# Mutating a minibinder against bacterial glutathione peroxidase

Target, a bacterial glutathione peroxidase: MSIYSISVQLQDQSFSTLENYSGDVLLIVNTATGCGFTPQYAGLQDLYTTYHSKGFHVLDFPCNQFNEQAPGSDDDINTFCALHYDTTFPRFHKVDVNDENAAPLFTFLKDAKGGLLNDDIKWNFTKFLVNRQGQVIKRYAPQTDPKSIAKDIEALL

Starting binder: SLKKMLLRQLKIQNLSQFKRLLKAAKKFLDAGGSEEDKKMIDEIVKNADKFDTQESLEEFIKSQQ

Folding the sequences together gives this model.
Amino acid sequence: MSIYSISVQLQDQSFSTLENYSGDVLLIVNTATGCGFTPQYAGLQDLYTTYHSKGFHVLDFPCNQFNEQAPGSDDDINTFCALHYDTTFPRFHKVDVNDENAAPLFTFLKDAKGGLLNDDIKWNFTKFLVNRQGQVIKRYAPQTDPKSIAKDIEALL
Amino acid sequence: SLKKMLLRQLKIQNLSQFKRLLKAAKKFLDAGGSEEDKKMIDEIVKNADKFDTQESLEEFIKSQQ
């Protein structure tokens, strides 16, 4: 299965795929607006601003599964991110990342990069780096500062 | 700045989403924003419904001080 054929839900409720991102480097992140890690939005935006013109995207998937830290509608999330961090990278409809209702994209990502016993996403701001061919290269823990990912992105551009 | 942020968000949101953002921004700024930002957001919110395309609203926002 290709990552580019996986269905994703847009904020207008419609379903699409990641086909339009084929050939670009991707950083796929589950996020939460109520989390103590929200300063990472600034670092994610800095990565996007720095590398976007060279074929890089941050793909933001809000998720409420960790202590209900992403409450509210897509509009509420967009408002928070705009007013506090001025993010401009793509944001999708809120998803589950674990358990029986996990979005297929996150099931794919966990299967590609995860341990034998427990591949579950551990917290908000878990990141997956994907090369231009759609291969999942690396998984980063929630506490990983987005700034530290820059060299890995550069190696794939 | 408020003006630069609004112009960036207008490029990525559809017009109705952006107009809702303007109203939320006004509430946020009324609670703790600078007087300059309050004046700018008030003028933009007051006039936003006069514009029915992203291009015309963009030009209006660019003209604000």

All structures and effects on binding here are computed predictions, not measurements.

## Round 1

The binder changes M to F at position 5 and R to L at position 20. Predicted binding is far weaker. In the starting design, M5 in helix 1 rests against target A82, L83 and D86, while R20 in helix 2 forms a salt bridge with target D75. Leucine cannot pair with that charge, but the variant cannot be placed reliably, and either mutation could be responsible.

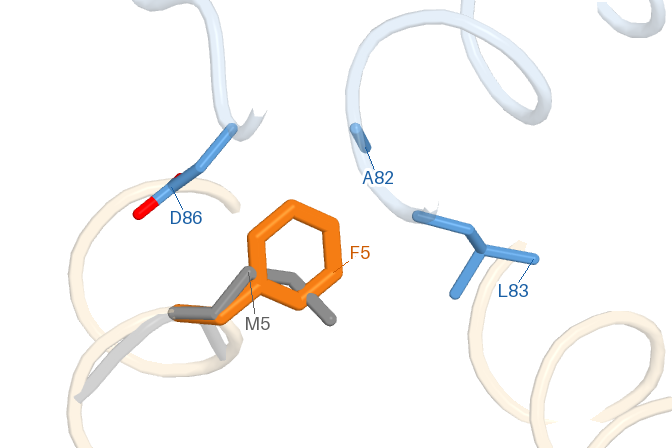
M to F at position 5, overlaid on the earlier pose, with the old side chain gray, the new one orange, and target A82, L83 and D86 blue. The close-ups each come from a single predicted structure, whose polar contacts are dashed; only those that persist from model to model count as bonds in the text.

## Round 2

Changing R to K at position 20 and A to P at position 25 gives a much poorer predicted binder, with no dependable pose. Lysine keeps the charge that pairs with target D75. Proline replaces an alanine touching target L83 and may distort helix 2, though its effect is not isolated.

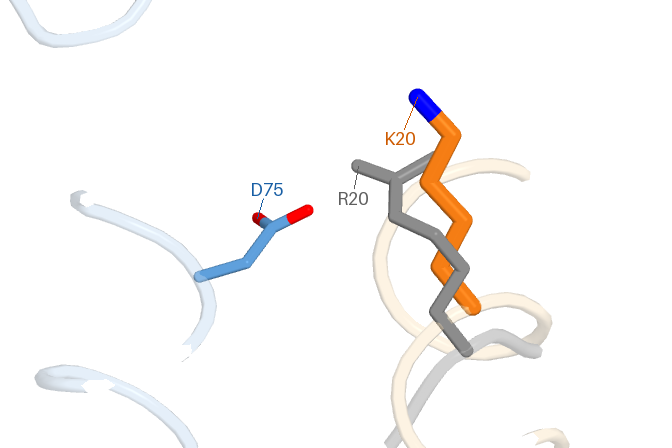
R to K at position 20, overlaid on the earlier pose near target D75.

## Round 3

A single mutation, Q to R at position 9, is expected to reduce affinity sharply. From helix 1, binder Q9 touches target A82 and hydrogen bonds to D86 and the backbone of T87. The new geometry is uncertain, but arginine is longer and cannot accept hydrogen bonds, so it probably fits these partners badly.

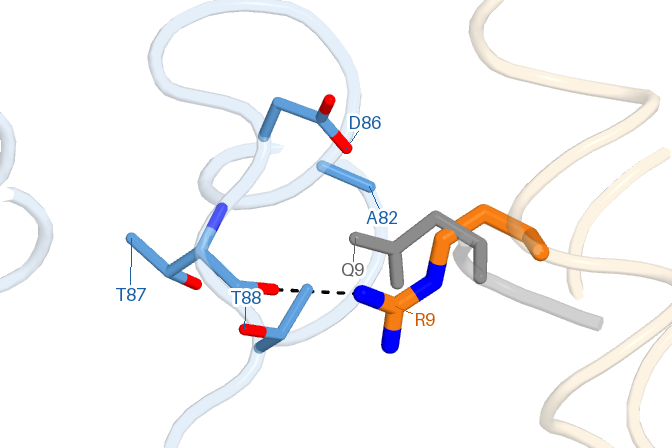
Q to R at position 9, with target A82, D86, T87 and T88.

## Round 4

With M to Y at position 5 and A to F at position 25, the design is far inferior by the score. Both original residues touch target L83. Adding aromatic rings may overcrowd that spot, although no trustworthy pose emerges to show it.

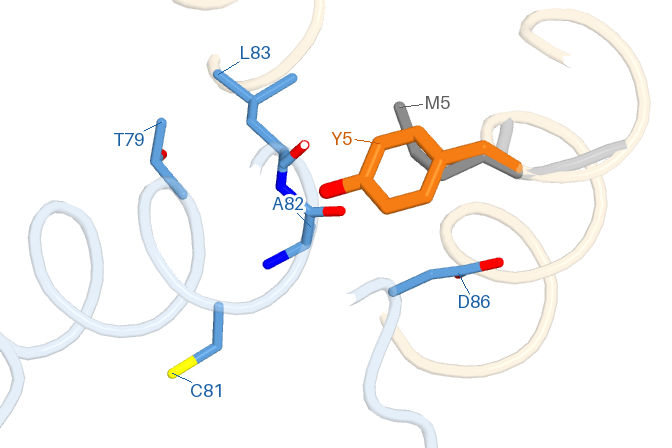
M to Y at position 5, overlaid on the earlier pose near target A82, L83 and D86.

## Round 5

The mutation R to Y at position 8 is predicted to make the design bind much more weakly. Binder R8, in helix 1, forms a salt bridge with target D86 and lies against T88. Tyrosine is uncharged, which may explain why the variant finds no convincing placement.

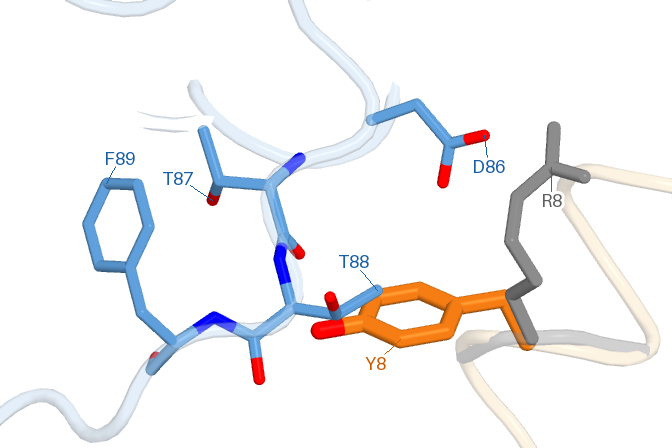
R to Y at position 8, overlaid on the earlier pose near target D86 and T88.

## Round 6

Next come M to F at position 5 and Q to S at position 9. Predicted binding is again much weaker, and the pose is unresolved. Serine is probably too short to reach target D86 and T87 as glutamine does. Phenylalanine may also contribute, being stiffer than the methionine it replaces.

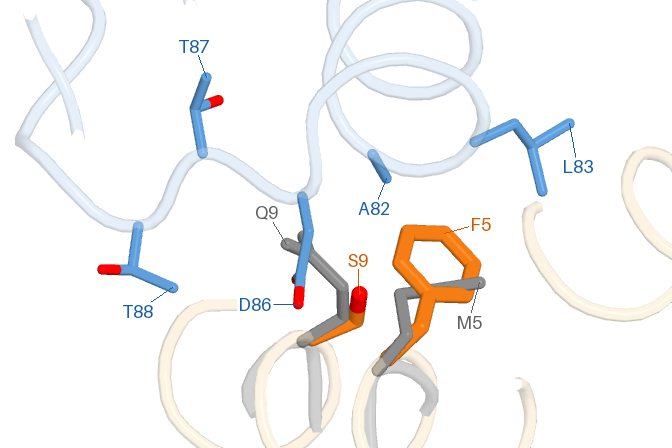
M to F at position 5 and Q to S at position 9, overlaid on the earlier pose near target A82, L83, D86 and T87.

## Round 7

Combining R to Q at position 8 with R to K at position 20 makes a far poorer predicted binder, whose placement is uncertain. Glutamine cannot form the salt bridge to target D86, echoing round 5. Lysine at position 20 again comes with another mutation, so its own effect stays unknown.

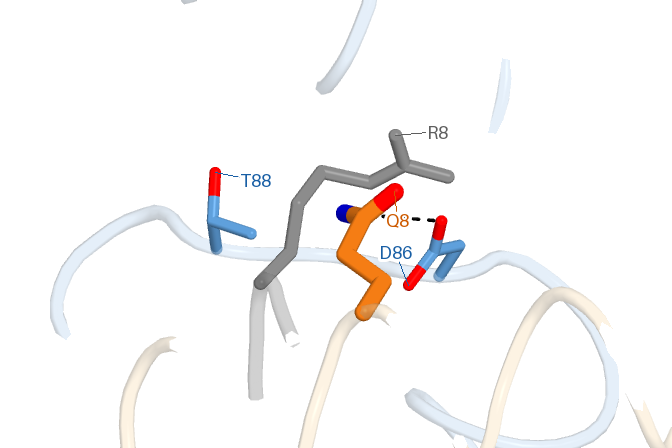
R to Q at position 8, with target D86 and T88.

## Round 8

Swapping I to E at position 12 is expected to reduce affinity greatly. Binder I12, in helix 1, sits against target T88. No reliable pose remains, but a plausible cause is that a negative charge replaces a nonpolar contact on an already acidic surface.

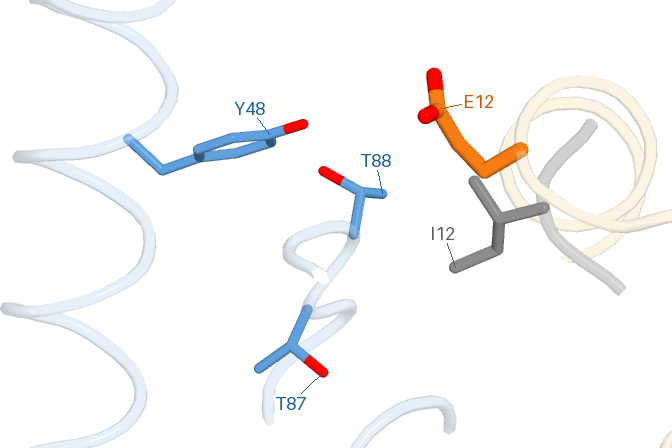
I to E at position 12, with target Y48, T87 and T88.

## Round 9

The mutations are A to D at position 24 and A to K at position 25, and the result is far inferior by the score. These helix 2 alanines touch target T79 and L83, respectively. Aspartate may be repelled by target D75 and D76, and lysine may suit L83 poorly. Without a credible pose, both remain inferences.

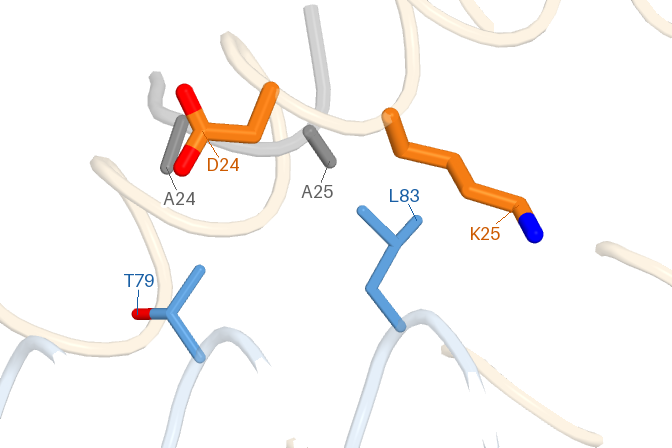
A to D at position 24 and A to K at position 25, with target T79 and L83.

## Round 10

With A to N at position 24 and Q to K at position 54, the design is predicted to bind more tightly and becomes the running best. Binder N24 keeps alanine's contact with target T79 and adds hydrogen bonds to D76, T79 and the backbone of D75. Binder F28 shifts from target H84 to T79, and binder L29 reaches L83.

Unlike aspartate, a neutral amide can donate hydrogen bonds to this acidic patch, making N24 the likelier contributor. Position 54, in helix 4, has no lasting target contact before or after, but the mutations are not tested apart.

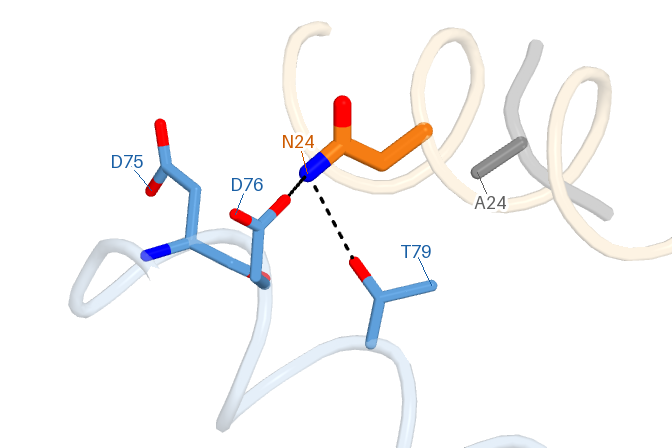
A to N at position 24, with target D75, D76 and T79.

## Round 11

Changing I to L at position 12 and F to Q at position 28 leaves predicted binding far weaker than for the running best. Leucine still meets target T88. In helix 2, binder Q28 keeps target T79 and L83 and hydrogen bonds to the D76 backbone, but gives up F80. Binder R20 and N24 also lose contacts with target D75. The new hydrogen bond may be poor compensation for lost nonpolar packing, though leucine could share the blame.

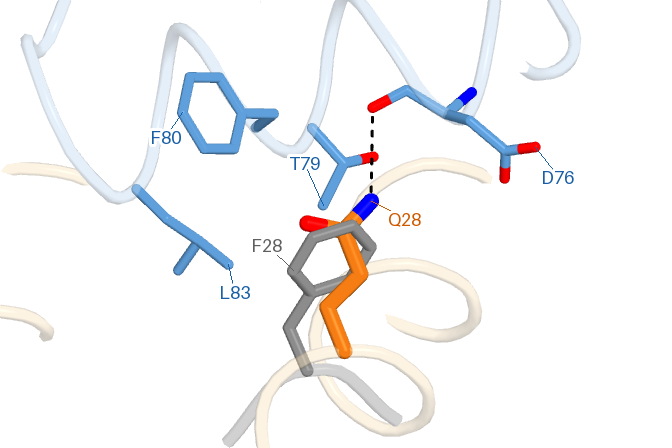
F to Q at position 28, with target D76, T79, F80 and L83.

## Round 12

Introducing M to H at position 5 and N to H at position 24 yields a much poorer predicted binder that cannot be docked with confidence. Histidine's rigid ring may reproduce neither methionine's fit against target A82 and L83 nor asparagine's hydrogen bonds around T79.

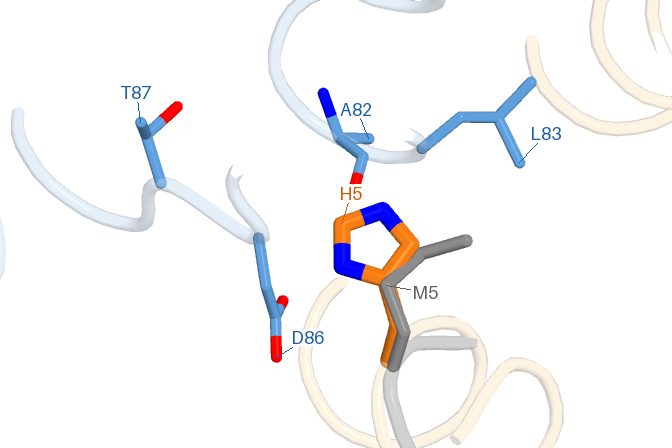
M to H at position 5, overlaid on the earlier pose near target A82, L83 and D86.

## Round 13

Together, L to F at position 2 and F to M at position 28 are expected to enhance affinity, and both join the running best. Position 2, in helix 1, only grazes target L83 with either residue. Binder M28 keeps T79 and L83 but not F80, while binder L21 and L29 lose contacts with T79 and L83, respectively. The contacts do not explain the gain, though flexible, nonpolar methionine may settle more comfortably here.

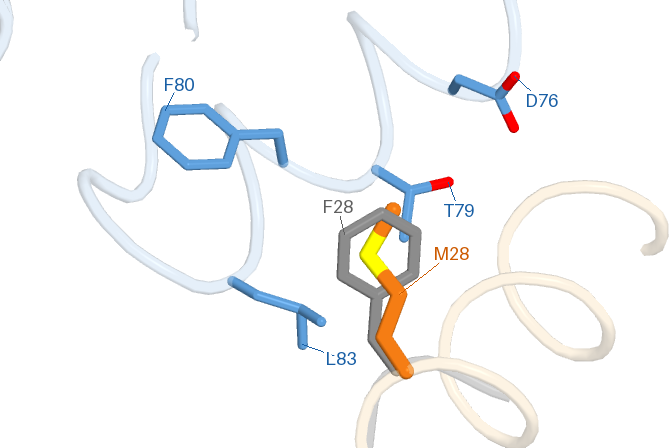
F to M at position 28, with target D76, T79, F80 and L83.

## Round 14

With L to F at position 21 and A to W at position 25, the design is predicted to bind far more weakly. In helix 2, binder L21 brushes target N78, T79 and A82, and A25 meets L83. The pose becomes unreliable, perhaps because the larger rings hold the helices apart.

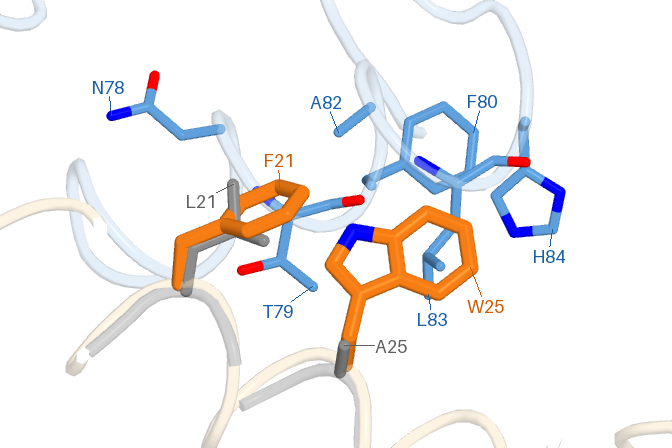
L to F at position 21 and A to W at position 25, overlaid on the earlier pose near target T79, A82 and L83.

## Round 15

The mutation R to Y at position 8 returns, now in the updated running best. It is far inferior by the score and has no settled pose. Tyrosine's failure in both backgrounds suggests that the salt bridge to target D86 matters.

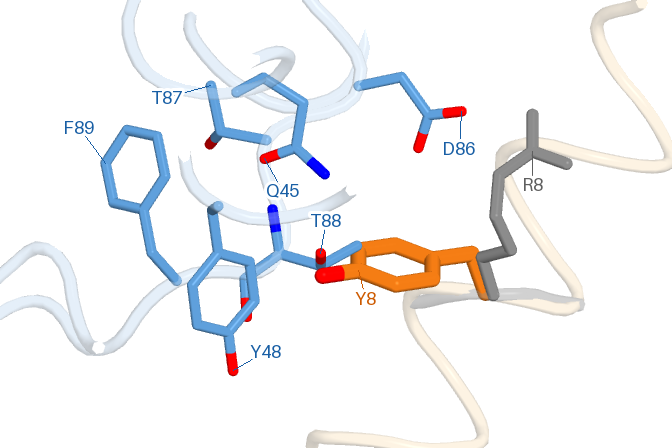
R to Y at position 8, overlaid on the earlier pose near target D86 and T88.

## Round 16

Changing I to V at position 12 and S to P at position 16 leaves predicted binding about the same, so neither is kept. Valine preserves the nonpolar contact with target T88. Position 16, in helix 2, makes no persistent target contact either way. Binder Q17 gains a hydrogen bond to target Q11, with no evident net benefit.

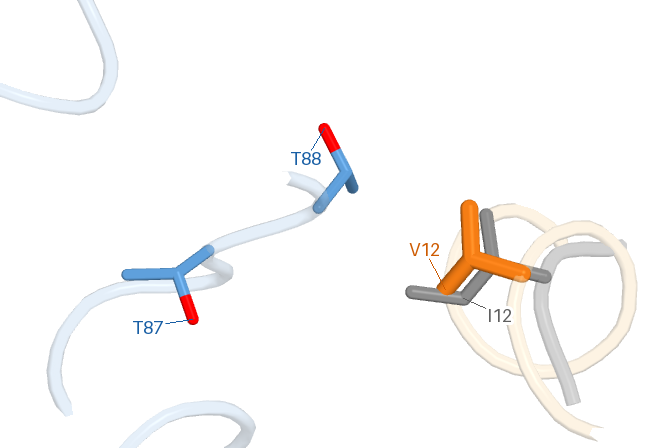
I to V at position 12, with target T87 and T88.

## Round 17

After Q to M at position 13, predicted binding is stronger, and this variant becomes the running best. Neither side chain at this loop position holds a steady target contact. Binder Q17 gains a hydrogen bond to target Q11, but that also occurs in round 16 without improvement, so the contacts leave the gain unexplained.

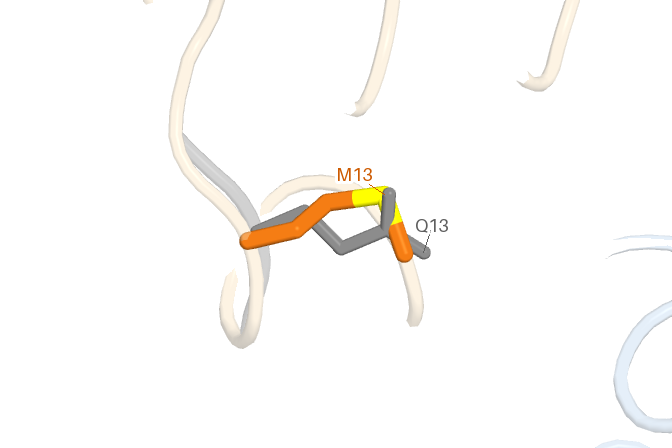
Q to M at position 13, with no target residue close enough to draw.

## The final design

The best design overall comes from round 17: SFKKMLLRQLKIMNLSQFKRLLKNAKKMLDAGGSEEDKKMIDEIVKNADKFDTKESLEEFIKSQQ

It carries F2, M13, N24, M28 and K54, has a confidently modelled interface, and is predicted to bind much more tightly than the starting binder.

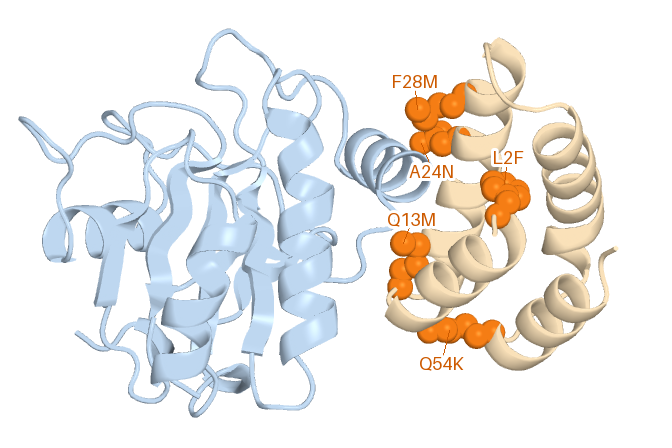
The final complex, with the target pale blue, the binder pale orange and the mutated side chains as orange spheres.

## What this target wants from a binder

On binder helix 1, the predictions favor arginine at position 8 to pair with target D86, and glutamine at 9 to hydrogen bond with D86 and the T87 backbone. They also favor methionine at 5 against target A82 and L83, and a branched nonpolar residue at 12 against T88.

On helix 2, the favored design has arginine at 20 for target D75, a small alanine at 25 against L83, and methionine at 28 across T79, F80 and L83. Asparagine at 24 lies against target T79, although its hydrogen bonds from round 10 are absent in the final model.

The clearest things to avoid are tyrosine at binder position 8, arginine at 9 and glutamate at 12. Rings at 5, bulky or helix-breaking residues at 25, aspartate at 24 and glutamine at 28 also look unfavorable, but are tested only alongside other mutations.